# Designing a minibinder against a bacterial MarR-type protein

A methionine sits at the centre of this binding site, offering a flexible, oily side chain from one of the target's helices. Around it lie a phenylalanine, an isoleucine, a histidine and a rim of charged and polar residues. The target is a bacterial protein with a MarR-type helix-turn-helix domain, and the binder is a miniprotein of 65 residues.

Target sequence: MKMEYQVGFLLSRATGAMNNFVNRILKENGLADISVAYFAVLQALWDNDGISISDLGEKAKLEKSTMTSLIDRMEGAGLLKREDHPTDRRSYKIFLTPRGEELEEKLDQVVSMAYNHLTRGVPEKDLQKAIAICKKLIENAE

Starting binder: MSRRFRIVMKARLRERVRVIDLVVAEKDLEIMLRGAEDNADRFIEENKGKPGEITVSISVEEIEQ

Here is the predicted structure of the unmutated complex.
């Protein structure tokens, strides 16, 4: 396979495989309604609850077009809620629900165990390089 | 349908506590048990040289469907 095709194809395949593994563990632990897609948003809110959708998207490194549908799904799953912005009626602050707050410990366990398994045999310095490469690819595509 | 197992790893040094408490299907048992062992090893390494006793336990229990 040509180099030009390998990067995109393998990143897509790796993401799918990793997500399937994590979703299987979530299901066995009564968390089948939690998607790996929610993790970046949850992490951002665990760090700093009650921020605007715009700030949340920036912290989670997600595009605005992705954020609206993702927030809708997470609200439907009972993980977060919108509250009206005090001075802009078309702007919302996003807060964790009690369920969203209480999930941190269990989801950290799932992520820790998945990370341990999925990165088995990969030196830490190579993982850091892979992260830097992914960030650069995203930056170049913007 | 598949057999399910609860893996519990607890590691402690004074007030520092790390817990893994997860249910897995049989096909994932070996992988996830190894992962719990690796997590315990990382806890030990992260706290190497610090004062106090490090304790670690790992248990596996088959659970009913």

The structures and outcomes described here come from a computational model and are plausible predictions, untested by experiment.

The starting binder met the target mainly through its second strand and first helix. On the strand, Ile20 and Leu22 rested against the target's Gln109 and that central Met113, while the backbone at Asp21 and Val23 supplied hydrogen bonds. On the helix, Met32 lay against the target's Phe21, Ile25 and Met113. Salt bridges joined the binder's Arg4 to the target's Glu28, and the binder's Asp28 to the target's Arg24.

Each variant was made from, and compared with, the best design so far, called the template. All edits refer to binder residues.

1. I20H was predicted to weaken binding greatly. Ile20, on the second strand, had leaned on the target's Gln109 and Met113, and with histidine there the model could not place the binder reliably. A more polar ring may have been a poor substitute in this setting, but there were no dependable new contacts to confirm it. The starting design remained the template.

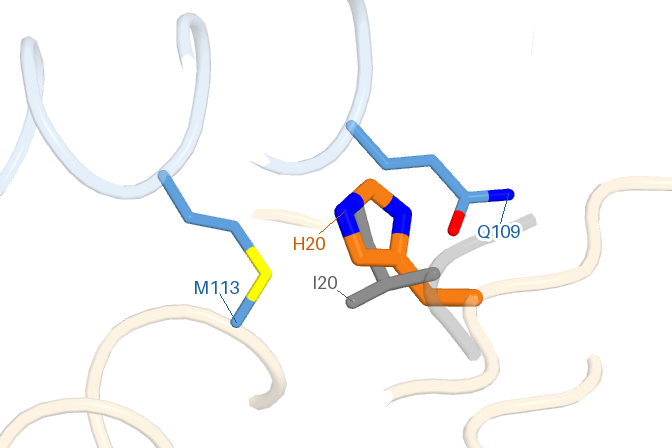
I20H beside the target's Gln109 and Met113, with the old side chain in gray, the new one in orange and target residues in blue. In every panel, a dashed line is a polar contact in that particular model; a bond that most other predictions lack is treated as absent in the text.

2. A25D came out far behind in the prediction and was dropped. Ala25, further along the same strand, had only grazed the target's Glu28, and the variant had no trustworthy docked position. Aspartate would bring a negative charge close to that glutamate, so repulsion is a reasonable guess at the cause.

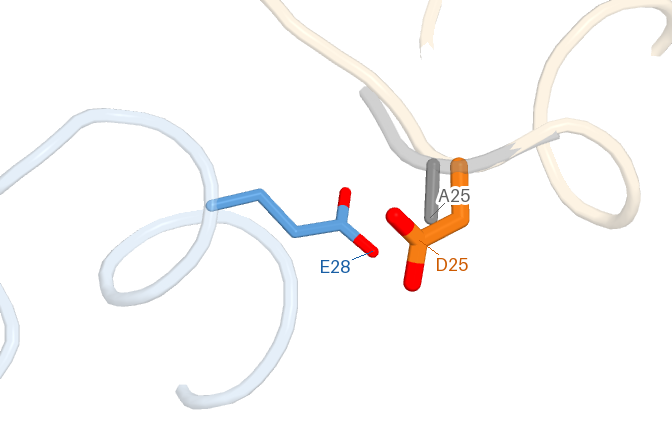
A25D next to the target's Glu28.

3. With K27R/R42K, the modelled interaction got stronger, and this variant became the template. Both helix positions stayed positively charged. The binder's Arg27 lay against the target's Arg24, as the lysine had, despite their matching charges, and Lys42 brushed the target's Asn116 as lightly as the arginine had. The contacts do not explain the gain or show which edit produced it.

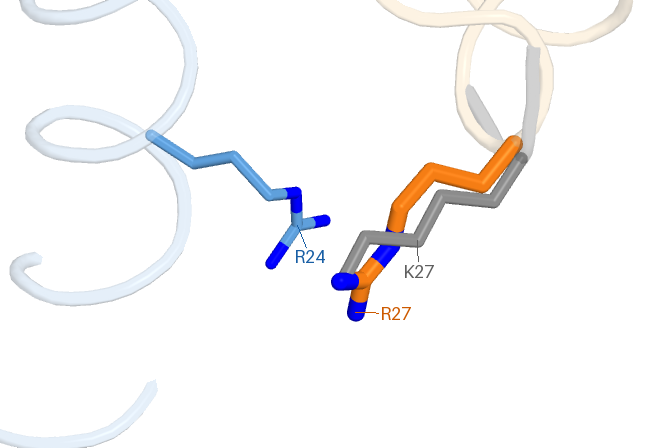
K27R alongside the target's Arg24.

4. D21L/L22M was predicted to be strongly deleterious and was not kept. The backbone of the binder's Asp21 had hydrogen-bonded to the target's Lys106 and Gln109, while Leu22 had nestled against Gln109 and Met113. The variant had no dependable binding mode. Losing a charge or replacing the branched leucine with a more flexible methionine could each have unsettled the strand.

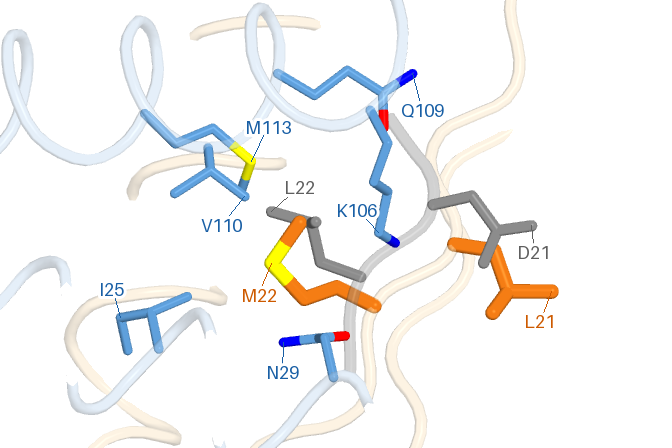
L22M and D21L among the target's Ile25, Asn29, Lys106, Gln109, Val110 and Met113.

5. I20H, now made on the template carrying Arg27 and Lys42, again weakened predicted binding sharply. Isoleucine's contacts with the target's Gln109 and Met113 once more gave way to an uncertain placement. The two helix edits had evidently not made histidine acceptable, and the template stood.

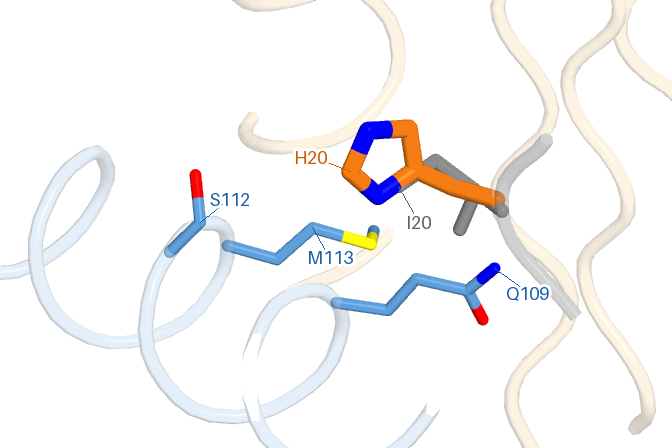
I20H near the target's Gln109, Ser112 and Met113.

6. R4H/L22K/V23N/D38H fell far behind the template in the prediction and was discarded. Arg4, on the first strand, had held the target's Glu28 by a salt bridge and a hydrogen bond to its backbone. Leu22 had covered Met113, Val23 had touched Glu28 and bonded through its backbone to Asn29, and Asp38 had hydrogen-bonded to Asn116. The model found no convincing arrangement afterwards. A charged lysine beside the target's methionine looks costly, though any of these edits could have contributed.

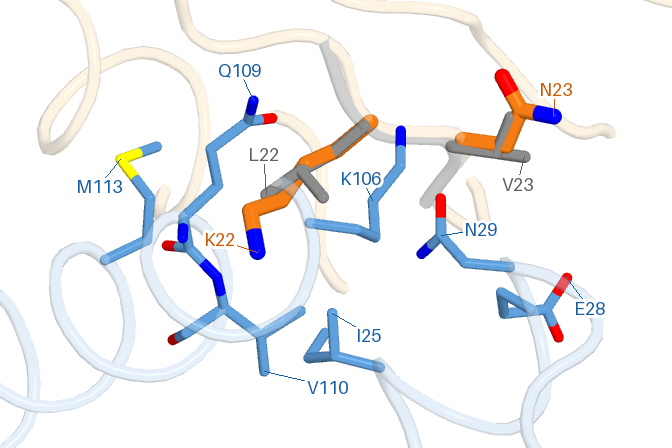
L22K and V23N, with the variant laid onto the earlier design's pose, near the target's Ile25, Glu28, Asn29, Lys106, Gln109, Val110 and Met113.

7. I20H/I31P/D38G/N39V was predicted to strengthen binding, and all four edits were carried forward. His20 kept isoleucine's contacts with the target's Gln109 and Met113 and added a hydrogen bond to Ser112. On the helix, Pro31 reached the target's Phe21 as well as His117, to which its backbone now hydrogen-bonded. Gly38 gave up aspartate's bond to Asn116, but the binder's Lys42 formed one. Val39 settled against Ser112, Met113 and Asn116, where asparagine had only skimmed Ser112. Elsewhere, Leu22 reached the target's Asn29 and Met32 its Ala114, while Val23 lost touch with Glu28.

Histidine had fared badly on its own, so the helix edits probably either accommodated it or outweighed its cost. No single edit can take the credit.

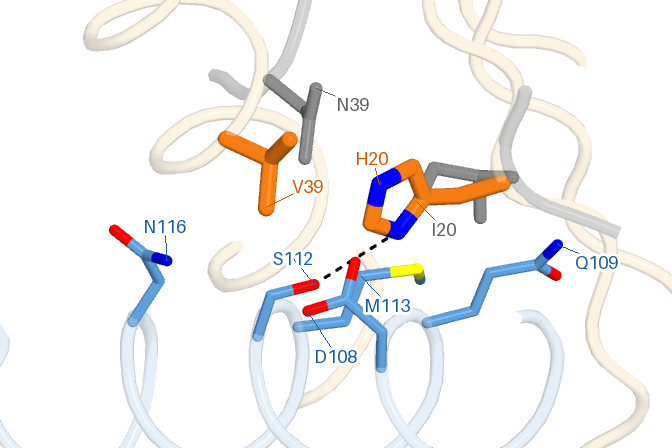
I20H and N39V with the target's Asp108, Gln109, Ser112, Met113 and Asn116.

8. R34D was predicted to be beneficial and gave the next template. The binder's Arg34 had pressed against the target's Arg120, positive against positive. Aspartate formed a salt bridge there instead, and also touched and hydrogen-bonded to the target's His117. The binder's Ala36 came into contact with Met113 too. Since this edit was made alone, turning repulsion into attraction is a well-supported reading of the gain.

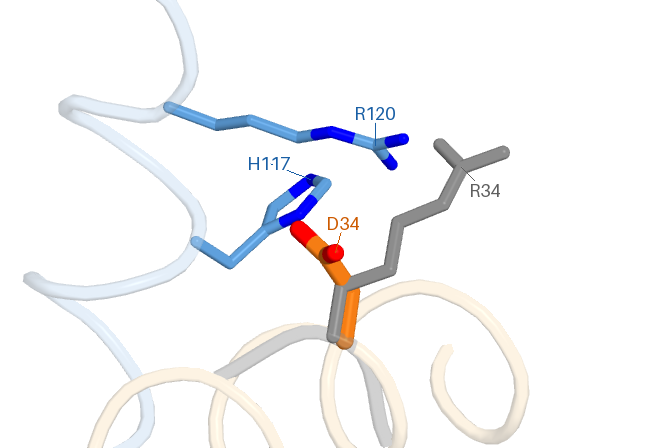
R34D facing the target's His117 and Arg120.

9. The modelled interaction got much weaker with D34G/G35T, which was set aside. Gly34 lost aspartate's hold on the target's His117 and Arg120. Thr35 touched Met113, Asn116 and His117, which glycine had scarcely reached, and hydrogen-bonded to His117. Meanwhile, the binder's strand lost contacts with the target's Gln109 and Asn29. The lost salt bridge probably mattered, and threonine's bulk may have shifted the binder, so the added contacts did not amount to a better fit.

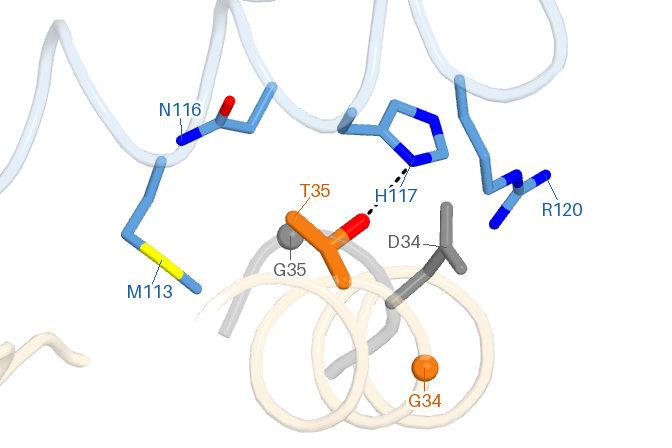
G35T and D34G by the target's Met113, Asn116, His117 and Arg120.

10. V23I/A25S was predicted to be roughly neutral, and the template was retained. Ile23 preserved the backbone hydrogen bond to the target's Asn29, which needs no particular side chain. Ser25 touched the target's Glu28 more lightly than alanine had, and the binder's Lys42 lost its bond to Asn116. Modest, uncharged replacements seemed tolerable at this end of the strand.

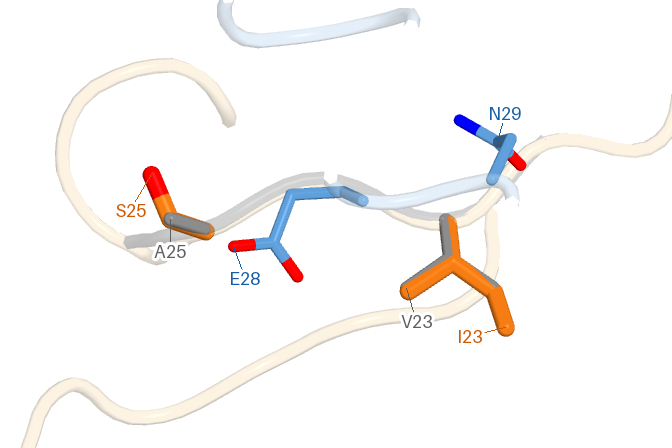
V23I and A25S near the target's Glu28 and Asn29.

11. R4Q/D21S/P31E/D34P was predicted to weaken binding severely and went no further. It removed the binder's charged partners for the target's Glu28 and Arg120, replaced the proline lying against Phe21 and His117, and altered the strand where it bonded to Lys106 and Gln109. Proline at position 34 could also have distorted the helix. With no reliable complex to inspect, these possible causes cannot be separated.

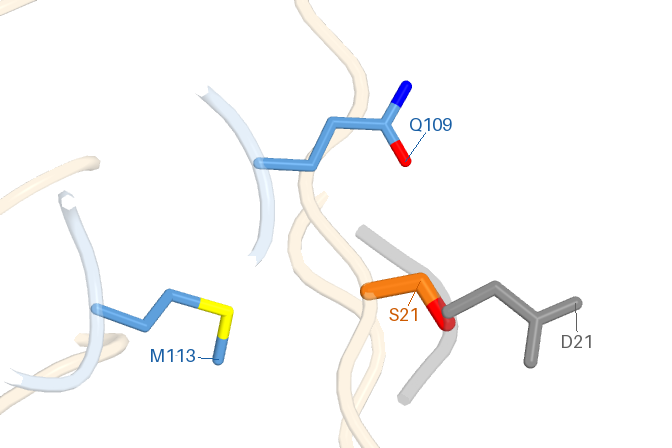
D21S near the target's Gln109 and Met113.

12. D21N/L22M/G35E/A36S also came out far behind in the prediction, leaving the template unchanged. The binder's Asp21 had made backbone bonds to Lys106 and Gln109, and Leu22 had fitted among the target's Asn29, Gln109, Val110 and Met113. Gly35 and Ala36 had both been close to Met113. The variant's placement was uncertain, but putting glutamate and serine beside that oily residue may have added to any disturbance of the strand.

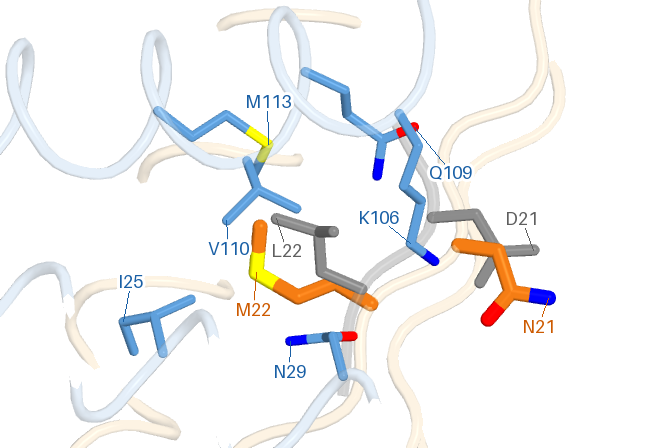
L22M and D21N amid the target's Ile25, Asn29, Lys106, Gln109, Val110 and Met113.

13. L22Y alone was predicted to be highly deleterious and was rejected. Leucine had touched the target's Asn29, Gln109, Val110 and Met113, whereas tyrosine kept only Met113. The binder's Met32 also lost the target's Ala114. The large, rigid ring apparently could not sit where leucine had. Together with the methionine and lysine variants, this suggests a space that is selective about shape.

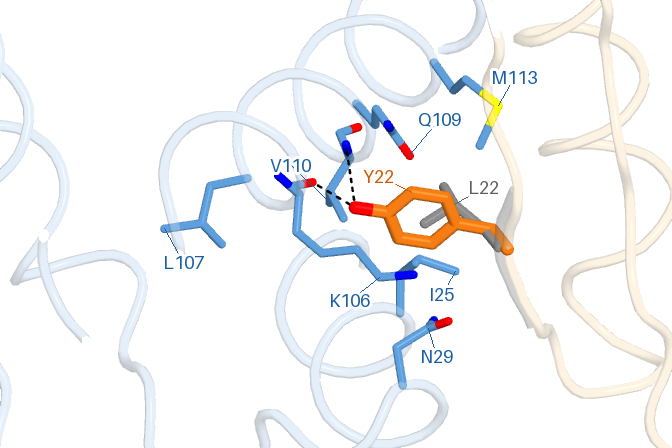
L22Y with the target's Ile25, Asn29, Lys106, Leu107, Gln109, Val110 and Met113.

14. D21Y/D34R weakened the modelled interaction greatly and was not adopted. Tyr21 kept the backbone bonds to the target's Lys106 and Gln109. Arg34, however, again set a positive charge against Arg120 and lost aspartate's bond to His117. The binder's Asp28 and Ala36 also slipped from the target's Phe21 and Met113, respectively. Undoing the edit from variant 8 probably explains part of the drop, and tyrosine may have added to it.

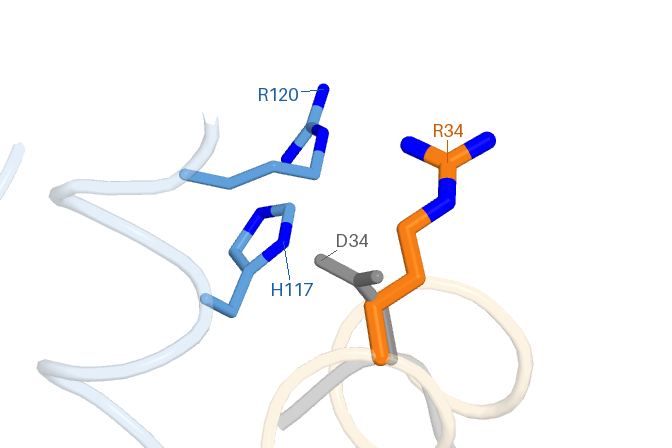
D34R opposite the target's His117 and Arg120.

15. For V19T/V23A/M32F/G35S, predicted binding was much weaker, so the template held. Thr19 stayed at the fringe of the target's Gln109, and Ala23 kept the backbone bond to Asn29. Phe32 retained methionine's contacts with Phe21, Ile25 and Met113 but lost Ala114. Ser35 moved in on Met113 and hydrogen-bonded to its backbone. Nearby, the binder's Asp28 and Pro31 left the target's Phe21, and Asp34 lost its bond to His117. Extra bulk at positions 32 and 35 may have nudged the helix out of place.

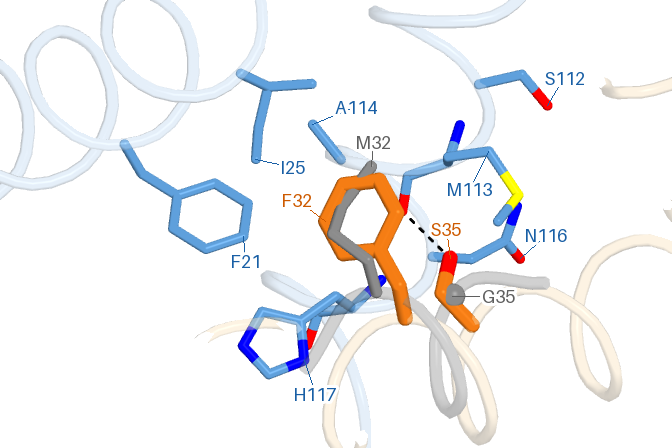
M32F and G35S among the target's Phe21, Ile25, Ser112, Met113, Ala114, Asn116 and His117.

16. R4M/D34E/G35S/G38L was predicted to weaken binding substantially and was left behind. Met4 touched the target's Glu28 but could not form arginine's salt bridge. Glu34, though still negative, made only glancing contact with Arg120, hinting that side-chain length mattered. Ser35 gained hydrogen bonds to Met113 and Asn116, and Leu38 rested on Asn116. Yet the binder's Leu22 lost Asn29, Gln109 and Val110, and its Asp28 approached the target's similarly charged Glu28. As in variant 9, new helix contacts coincided with a loosened strand.

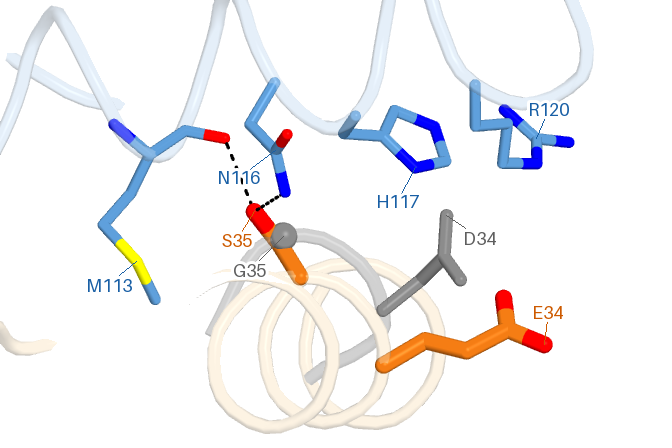
G35S and D34E near the target's Met113, Asn116, His117 and Arg120.

17. E64P made no appreciable difference to predicted binding and was not carried forward. This position lies in the binder's terminal loop, and neither glutamate nor proline made lasting contact with the target, which fits the neutral outcome.

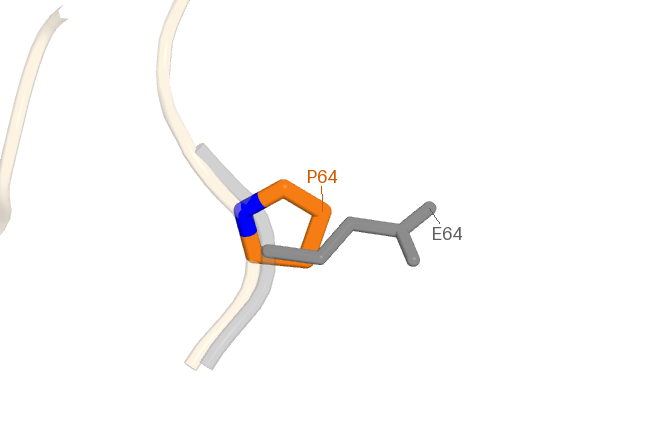
E64P, with no target residue close enough to be drawn.

The best design overall was variant 8, which came out far ahead of the starting binder in the prediction and had a confidently modelled interface. It carried I20H/K27R/I31P/R34D/D38G/N39V/R42K.

Final binder: MSRRFRIVMKARLRERVRVHDLVVAERDLEPMLDGAEGVADKFIEENKGKPGEITVSISVEEIEQ

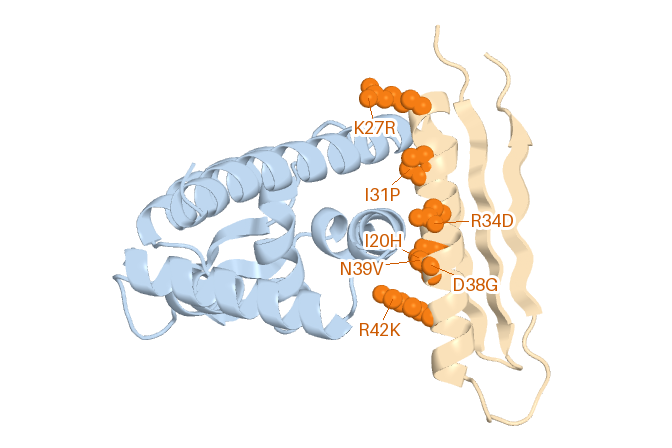
The whole final complex, with the target in pale blue, the binder in pale orange and the side chains that differ from the start as orange spheres.

Against this target, the predictions favor a close, mostly nonpolar fit around Met113. In the binder, that means leucine at position 22, methionine at 32, alanine at 36 and valine at 39, with the strand's backbone at 21 and 23 bonding to the target's Lys106, Gln109 and Asn29. The evidence is most direct for leucine over tyrosine at 22. His20, Pro31, Gly38 and Val39 were favored as a group, and histidine without those companions was strongly disfavored. Arg27 and Lys42 likewise helped as a pair.

At the rim, the predictions favor complementary charges, most clearly a short, acidic aspartate at binder position 34 for the target's Arg120 and His117. The best design also kept Arg4 paired with the target's Glu28, and Asp28 with the target's Arg24.

The model argues against a bulky ring at binder position 22, a positive charge at 34 and aspartate at 25. Every variant that replaced Arg4, Asp21 or Gly35 also fell far behind, though always with other edits present. Keeping those residues is the cautious choice, particularly the glycine, where larger side chains could add contacts of their own while the wider interface lost its fit.